Interviewer: A glutamine on a helix sits amid the site this nanobody covers on its target, a bacterial ShKT domain-containing protein.

The target sequence is: MEYYVNAQRQPNGDHEVHEERCTYMPGAANRRYLGSFSNCYAAVAAAKQIYPAANGCLHCCPACHTG

The starting nanobody is: EVQLLESGGGLVQPGGSLRLSCAASGFTGDHDLLSWVRQAPGKGPEWVSGIMEKSGDTYYARSVKGRFTISRDNSKNTLYLQMNSLRAEDTAVYYCARVAISRLGGRMYVLGIYRGQGTLVTVSS

The predicted pose of the binder on its target:
């Protein structure tokens, strides 16, 4: 599954991680490609090395969403 | 006490190879993502590659896939990055990195985010 992280900070300070087909995917100018991962845990962990406040999208990555 | 120490950086010509090593200690996680992150001069950090400690699944950034290989030696608690077909754009400080994860009740809990001191890789003719 291909994952992206929102380069824009949400109001709560998080950079959300989305699967490629997420209906809440930010526009191309506002997202950063992370890579192909077998699960959201690996994708969110990778994103946290770029944005420590990275968080799973509640809709496409509910198991990896915190808060 | 968690410690990460990188080694193996140096000067290499384009098309050459290097192998980076990371000695790790003090980790007790079973769902950790062990990673290499690099930072080129004047740029932000870039996640390069990772391996899930429990499953052994490996992951690569598009820019290095097919050229770099991540691996680990479980008996020595050592993480490796074999870098082949090196290019000038691979020049960066390479950090051994780790995200400690707990899965509880089907939810992800991040226990810690760790990064070593880095080792410099310079690819130049």
């Amino acid at each position: 599954m291909e994952y992206y992280v929102n380069a824009q900070r949400q109001p709560n300070g998080d950079h959300e991680v989305h699967e490629e087909r997420c209906t809440y995917m930010p526009g191309a100018a506002n997202r950063r490609y992370l890579g192909s991962f077998s699960n959201c845990y690996a994708a969110v962990a990778a994103a946290k090395q770029i944005y420590p406040a990275a968080n799973g999208c509640l809709h496409c990555c509910p198991a990896c969403h915190t808060g | 006490e968690v410690q990460l120490l990188e080694s193996g950086g140096g000067l290499v010509q384009p098309g050459g190879s290097l192998r980076l090593s990371c000695a790790a200690s003090g980790f007790t996680g079973d769902h950790d993502l062990l990673s290499w992150v690099r930072q080129a001069p004047g740029k932000g950090p870039e996640w390069v590659s990772g391996i899930m400690e429990k499953s052994g699944d490996t992951y690569y950034a598009r820019s290095v896939k097919g050229r770099f290989t991540i691996s680990r030696d479980n008996s020595k608690n050592t993480l490796y990055l074999q870098m082949n077909s090196l290019r000038a754009e691979d020049t960066a400080v390479y950090y051994c990195a780790r995200v400690a994860i707990s899965r509880l009740g089907g939810r992800m809990y991040v226990l810690g985010i760790y990064r070593g001191q880095g080792t410099l890789v310079t690819v130049s003719s």

How do they meet?

Designer: Every structure and outcome here is computed, and none is measured. Numbering runs sequentially along each chain, with no antibody scheme. That glutamine is target Gln49, and its helix, from Tyr41 to Ile50, lies against the binder's framework and its CDR loops. Each step is compared with the current lead, initially the starting design.

Interviewer: What does L33I do in CDR1?

Designer: It comes out behind in the prediction. Binder Leu33 rests on target Ala45 and Ala46, whereas the isoleucine variant has no reliable pose. Isoleucine is just as hydrophobic but branches nearer the backbone, a shape that may fit these small alanines less well.

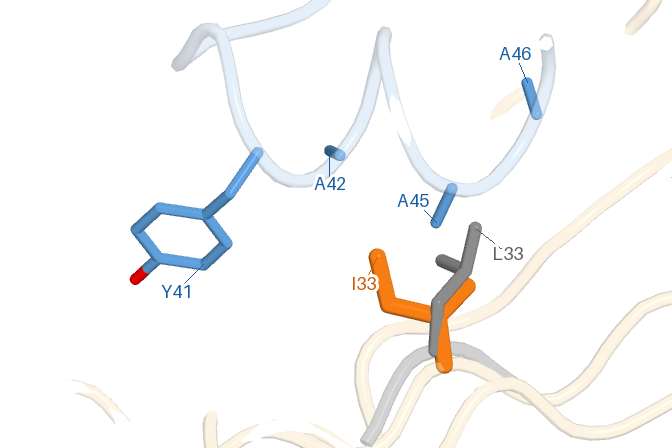
L33I beside target Tyr41, Ala42, Ala45 and Ala46, with the old side chain gray, the new one orange and the target blue. Only one of the repeated predictions is pictured each time, with dashes for its possible hydrogen bonds; the text counts only contacts that most of the models share.

Interviewer: What about K54N, R98N and L104R together?

Designer: That variant comes out ahead and becomes the current lead. Binder positions 54, in CDR2, and 104, in CDR3, have no lasting target contact before or after, and position 98 only grazes target Gln49 either way. The contacts don't explain the gain.

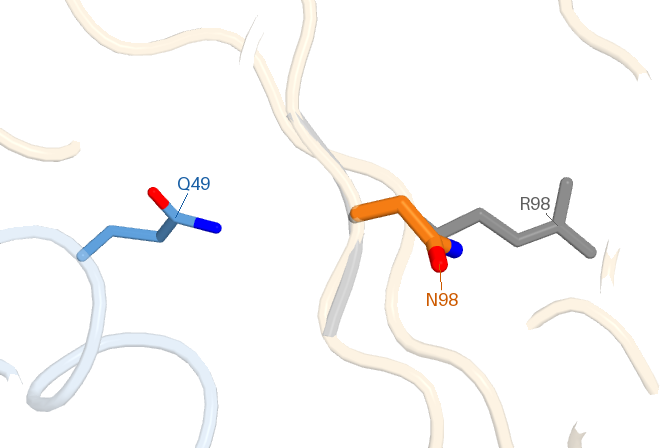
R98N beside target Gln49.

Interviewer: How does L33E fare with R107L?

Designer: The prediction puts it far behind, without a dependable pose. Binder Arg107, in CDR3, only brushes target Tyr41, Pro62, Ala63 and His65, while Leu33 sits on the target's alanines. Burying glutamate's charge against their methyl groups is the likelier problem, though the two replacements aren't separated.

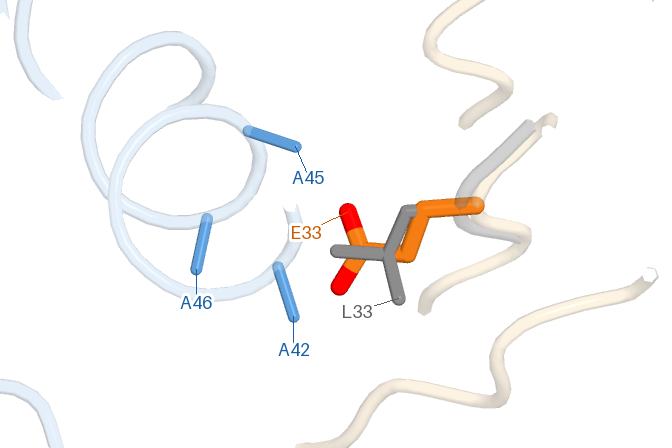
L33E overlaid on the earlier pose, near target Ala42, Ala45 and Ala46.

Interviewer: And Y59W with A97V?

Designer: This pair also comes out far behind. In the current lead, CDR2's Tyr59 lies against target Phe37 and Ala42 and hydrogen-bonds to Ser38, while CDR3's Ala97 touches target Gln49. The variant cannot be placed with confidence. Both replacements add bulk, so either might crowd the interface.

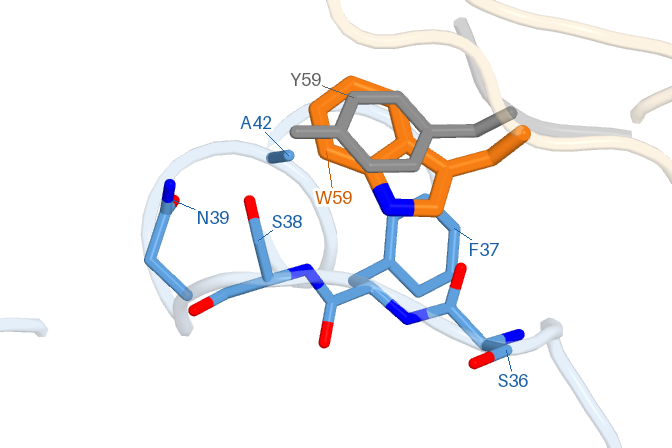
Y59W overlaid on the earlier pose, near target Phe37, Ser38 and Ala42.

Interviewer: What happens with L34M alone?

Designer: It comes out ahead in the prediction, so Met34 joins the current lead. Neither leucine nor methionine at this CDR1 position keeps in contact with the target. An indirect effect, perhaps on how neighbouring binder Leu33 sits, is possible, but that is conjecture.

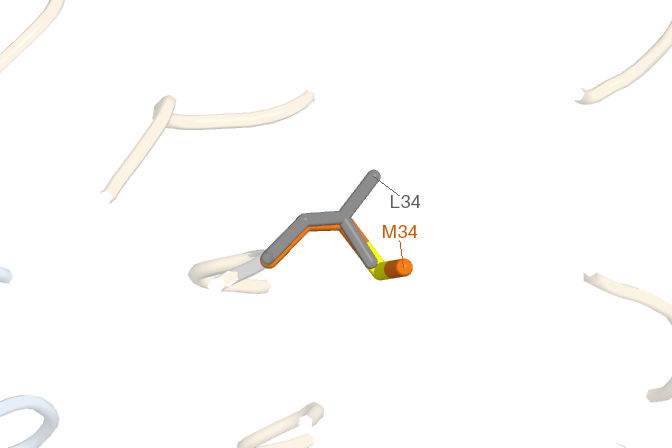
L34M, with no target residue close enough to be drawn.

Interviewer: Take V99K and I113M, both in CDR3.

Designer: Together they fall far behind, and no trustworthy pose emerges. Binder Val99 nestles against target Ala45, Lys48 and Gln49, and binder Ile113 against target Lys48 and Pro52. A long, positive lysine beside the target's own lysine is plausibly costly, although the methionine may contribute.

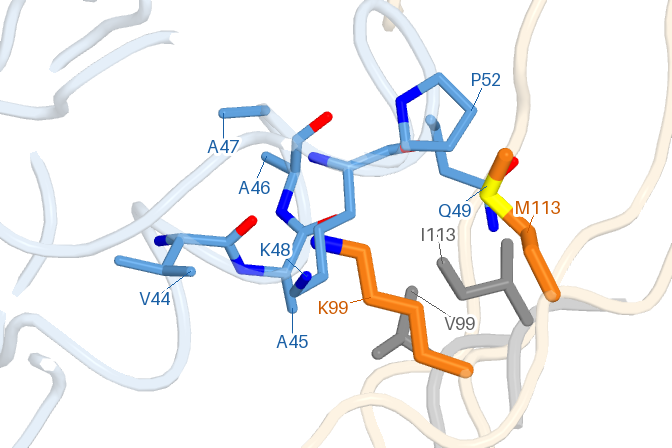
V99K and I113M overlaid on the earlier pose, near target Ala45, Lys48, Gln49 and Pro52.

Interviewer: What of V99W, I101Y and R107W?

Designer: They come out far behind in the prediction, with the pose uncertain. Binder Ile101 only skims target Tyr41 and Ala45, and binder Arg107 is similarly peripheral, but Val99 sits right against the target helix. Tryptophan may be too large there, though any of these aromatic replacements could interfere.

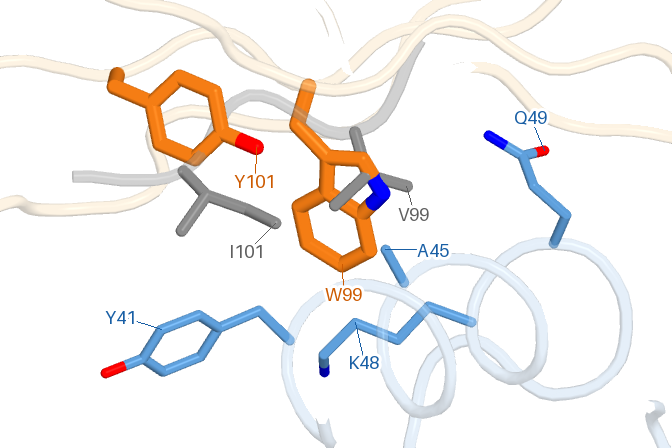
V99W and I101Y overlaid on the earlier pose, near target Tyr41, Ala45, Lys48 and Gln49.

Interviewer: Where do G29S, N98R and R103I land?

Designer: About level, so the current lead stays. Binder position 29 remains out of steady contact, the restored Arg98 makes a backbone hydrogen bond to target Gln49, and binder Met108 gains contact with target Ala45. In CDR3, Ile103 leans on target Tyr41 as arginine does, suggesting that this contact needs no charge.

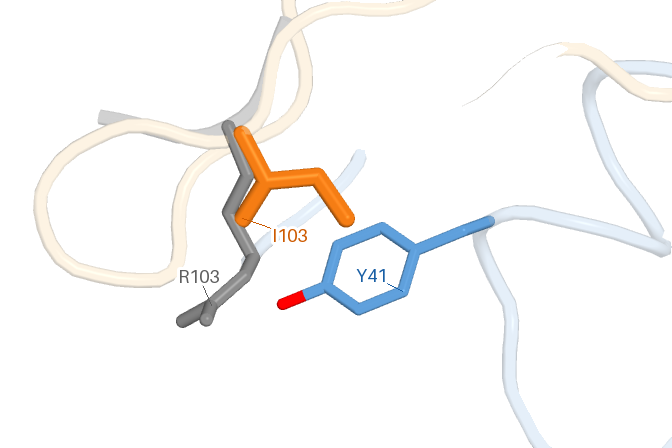
R103I beside target Tyr41.

Interviewer: Suppose R103I comes with Y59L.

Designer: Then the design comes out behind. Binder Ile103 still meets target Tyr41, and Met108 again reaches target Ala45. Binder Leu59 keeps target Phe37 but loses Ala42 and the hydrogen bond to Ser38. Since the previous step tolerates R103I, losing tyrosine's ring and hydroxyl is the probable cost.

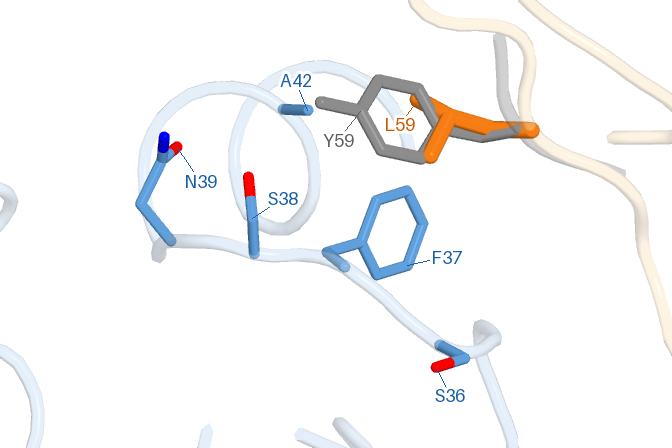
Y59L beside target Phe37, Ser38 and Ala42.

Interviewer: How about A97Y and V110E?

Designer: They come out far behind, and the modelled pose changes. Binder Ala97 and Val110 originally touch target Gln49 and Lys48, respectively. Now Tyr97 meets target Tyr41, while Glu110 lies against target Phe37 and Ala42 and hydrogen-bonds to Ser38. Presumably the original arrangement cannot accommodate the added bulk, the charge or both.

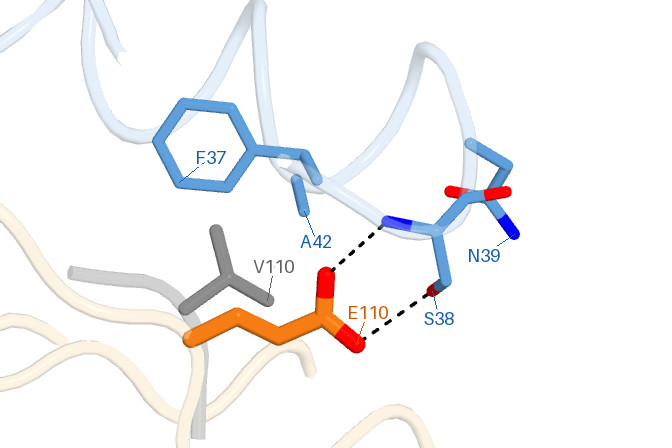
V110E with the old binder overlaid on the new pose, near target Phe37, Ser38, Asn39 and Ala42.

Interviewer: What do L33Y and R103F give?

Designer: A design far behind in the prediction. Binder Tyr33 keeps leucine's contacts with target Ala42, Ala45 and Ala46, and Phe103 stays on target Tyr41. Elsewhere, however, binder Trp47 loses target Ile50, and binder Ala97 and Val99 lose target Gln49. The new rings may prop that end of the interface open.

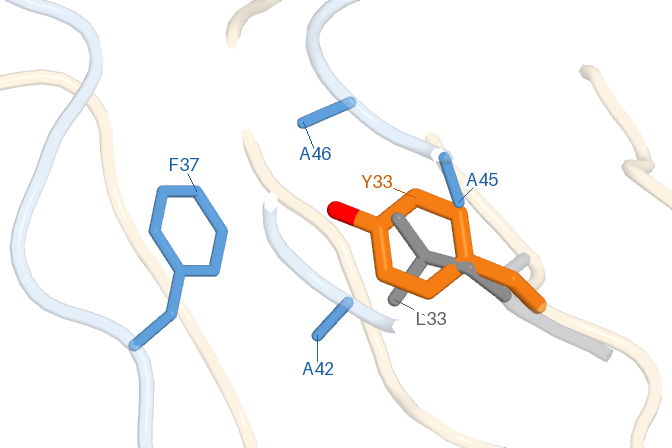
L33Y beside target Phe37, Ala42, Ala45 and Ala46.

Interviewer: And the combination of D57E, Y59N and R103G?

Designer: It ends up far behind. Binder Glu57, in CDR2, gains a hydrogen bond to target Ser38, but Asn59 gives up target Ser38 and Ala42, retaining only Phe37. Target Tyr41 loses both its packing with binder position 103 and its hydrogen bond from the binder's Gly106 backbone. The new bond apparently cannot offset those losses.

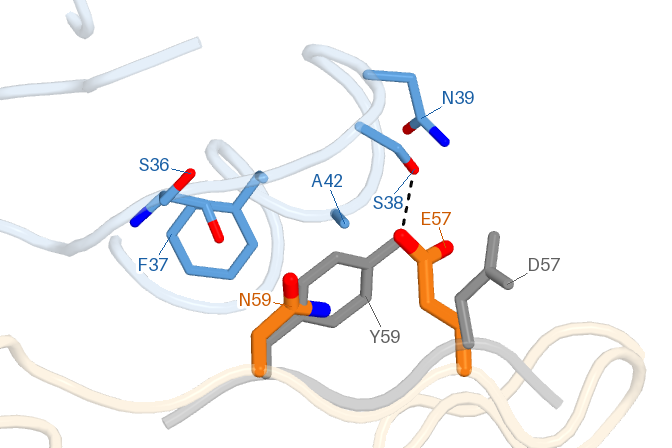
Y59N and D57E beside target Phe37, Ser38 and Ala42.

Interviewer: What does A97L do by itself?

Designer: It comes out far behind, leaving no credible pose. Binder Ala97 meets target Gln49 with just a methyl group for a side chain, and this step isolates the position. A shortage of room would explain the result and fit the valine and tyrosine variants too.

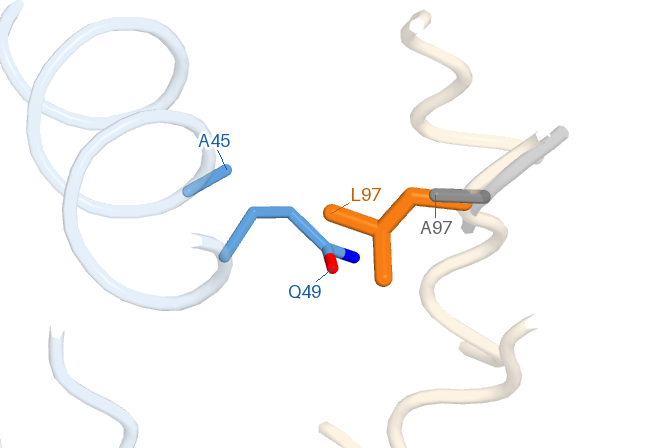
A97L overlaid on the earlier pose, near target Ala45 and Gln49.

Interviewer: How does Y59L do alongside V99Q?

Designer: The prediction places it far behind and settles on no firm pose. Binder Tyr59 normally covers target Phe37 and Ala42, and Val99 the target helix around Ala45. Y59L loses less when paired with R103I, which hints that a longer, polar glutamine at 99 adds its own penalty.

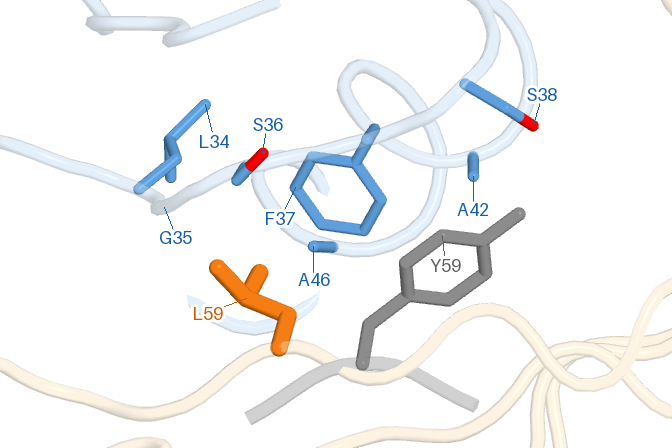
Y59L near target Phe37, Ser38, Ala42 and Ala46.

Interviewer: What about I113D?

Designer: That replacement comes out behind. Binder Ile113's packing against target Lys48 and Pro52 gives way to a hydrogen bond from aspartate to target Gln49. Binder Ala97 and Val99 lose that glutamine, and binder Trp47 trades target Ile50 for it. Despite the lysine's positive charge, this patch seems to prefer nonpolar cover.

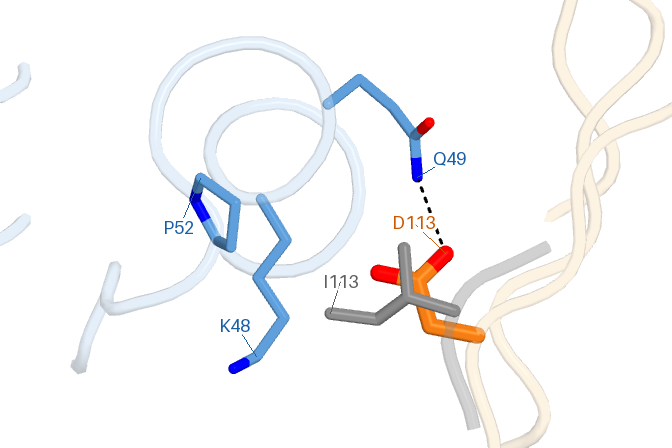
I113D beside target Lys48, Gln49 and Pro52.

Interviewer: And S102L with R103I?

Designer: The pair comes out ahead in the prediction, and both enter the current lead. Binder position 102 has no persistent target contact as serine or leucine, and 103 stays against target Tyr41. Isoleucine may suit that ring, but other variants carrying it finish level or behind, so neither replacement can take sole credit.

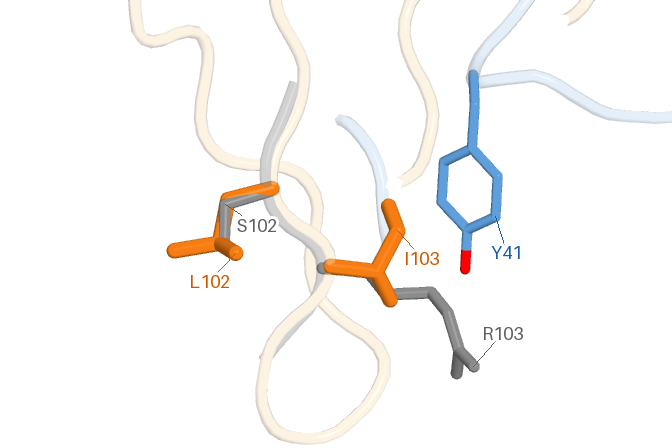
R103I and S102L near target Tyr41.

Interviewer: Where do Y59I, R107I and I113W leave the design?

Designer: Far behind, with its placement unresolved. Isoleucine at binder position 59 lacks the hydroxyl for target Ser38, and Trp113 may be oversized for target Lys48 and Pro52. Binder Arg107 only grazes target Ala63 and His65, making it a less obvious suspect, but the effects can't be disentangled.

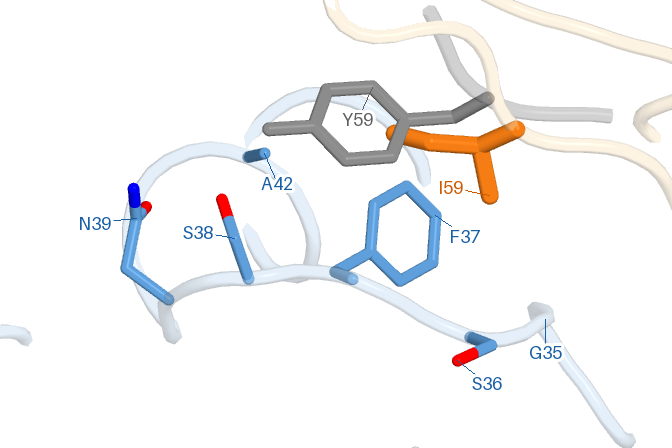
Y59I overlaid on the earlier pose, near target Phe37, Ser38 and Ala42.

Interviewer: What happens with V110Q?

Designer: It comes out behind in the prediction. Binder Gln110 keeps valine's contact with target Lys48 and adds a hydrogen bond to it. Binder Val99 also reaches that lysine, while Leu33 loses target Ala42. The new bond may not repay the cost of stripping water from a polar side chain.

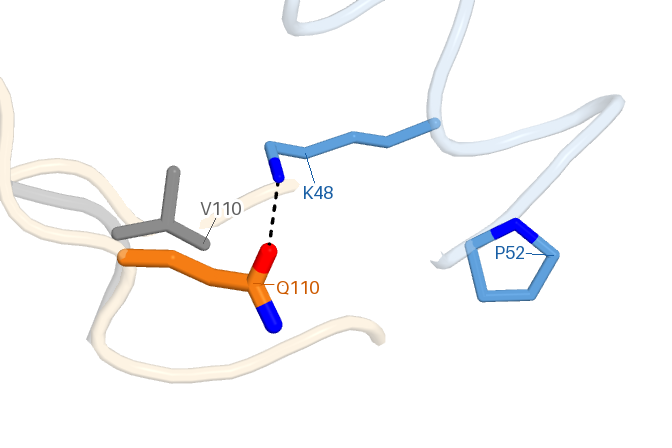
V110Q beside target Lys48 and Pro52.

Interviewer: How do D57Y, V99K and M108I fare?

Designer: They come out far behind, with no convincing pose. CDR3's Met108 lies against target Tyr41, Val44 and Cys64, and its backbone hydrogen-bonds to that of target Ala63. Branched isoleucine might disturb this fit, but Lys99 again puts charge by the target helix, and Tyr57 adds bulk near target Ser38. Any could be responsible.

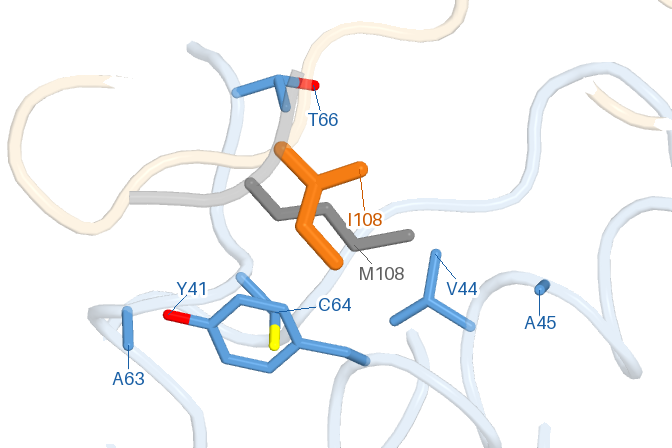
M108I near target Tyr41, Val44, Ala63 and Cys64.

Interviewer: Which design stands highest overall?

Designer: The one carrying L34M, K54N, R98N, S102L, R103I and L104R. It comes out far ahead of the start in the prediction, with a confidently modelled interface.

Its sequence is: EVQLLESGGGLVQPGGSLRLSCAASGFTGDHDLMSWVRQAPGKGPEWVSGIMENSGDTYYARSVKGRFTISRDNSKNTLYLQMNSLRAEDTAVYYCANVAILIRGGRMYVLGIYRGQGTLVTVSS

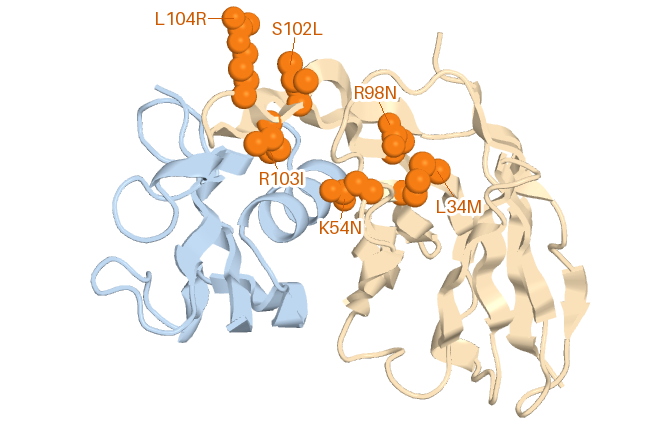
The whole final complex, with the target pale blue, the binder pale orange and side chains that differ from the start as orange spheres.

Interviewer: So what does this target want from a binder?

Designer: The predictions favor closely fitted, mostly nonpolar cover for its helix. That means binder Leu33 over the target's alanines, tiny Ala97 and compact Val99 beside target Gln49, and Val110 and Ile113 along target Lys48. Binder Tyr59 supplies a ring for target Phe37 and a hydroxyl for Ser38, while binder Ile103 and Met108 flank target Tyr41. Framework Trp47 also covers the helix, though no step varies it.

The predictions disfavor enlarging binder position 97, swapping leucine for isoleucine at 33, and making 110 or 113 polar, even for an extra hydrogen bond. Combined replacements also argue, less directly, against charge or large rings at 33 and 99, and against giving up Tyr59. The predicted gains come from changes at the rim or away from the target, with the central side chains left in place.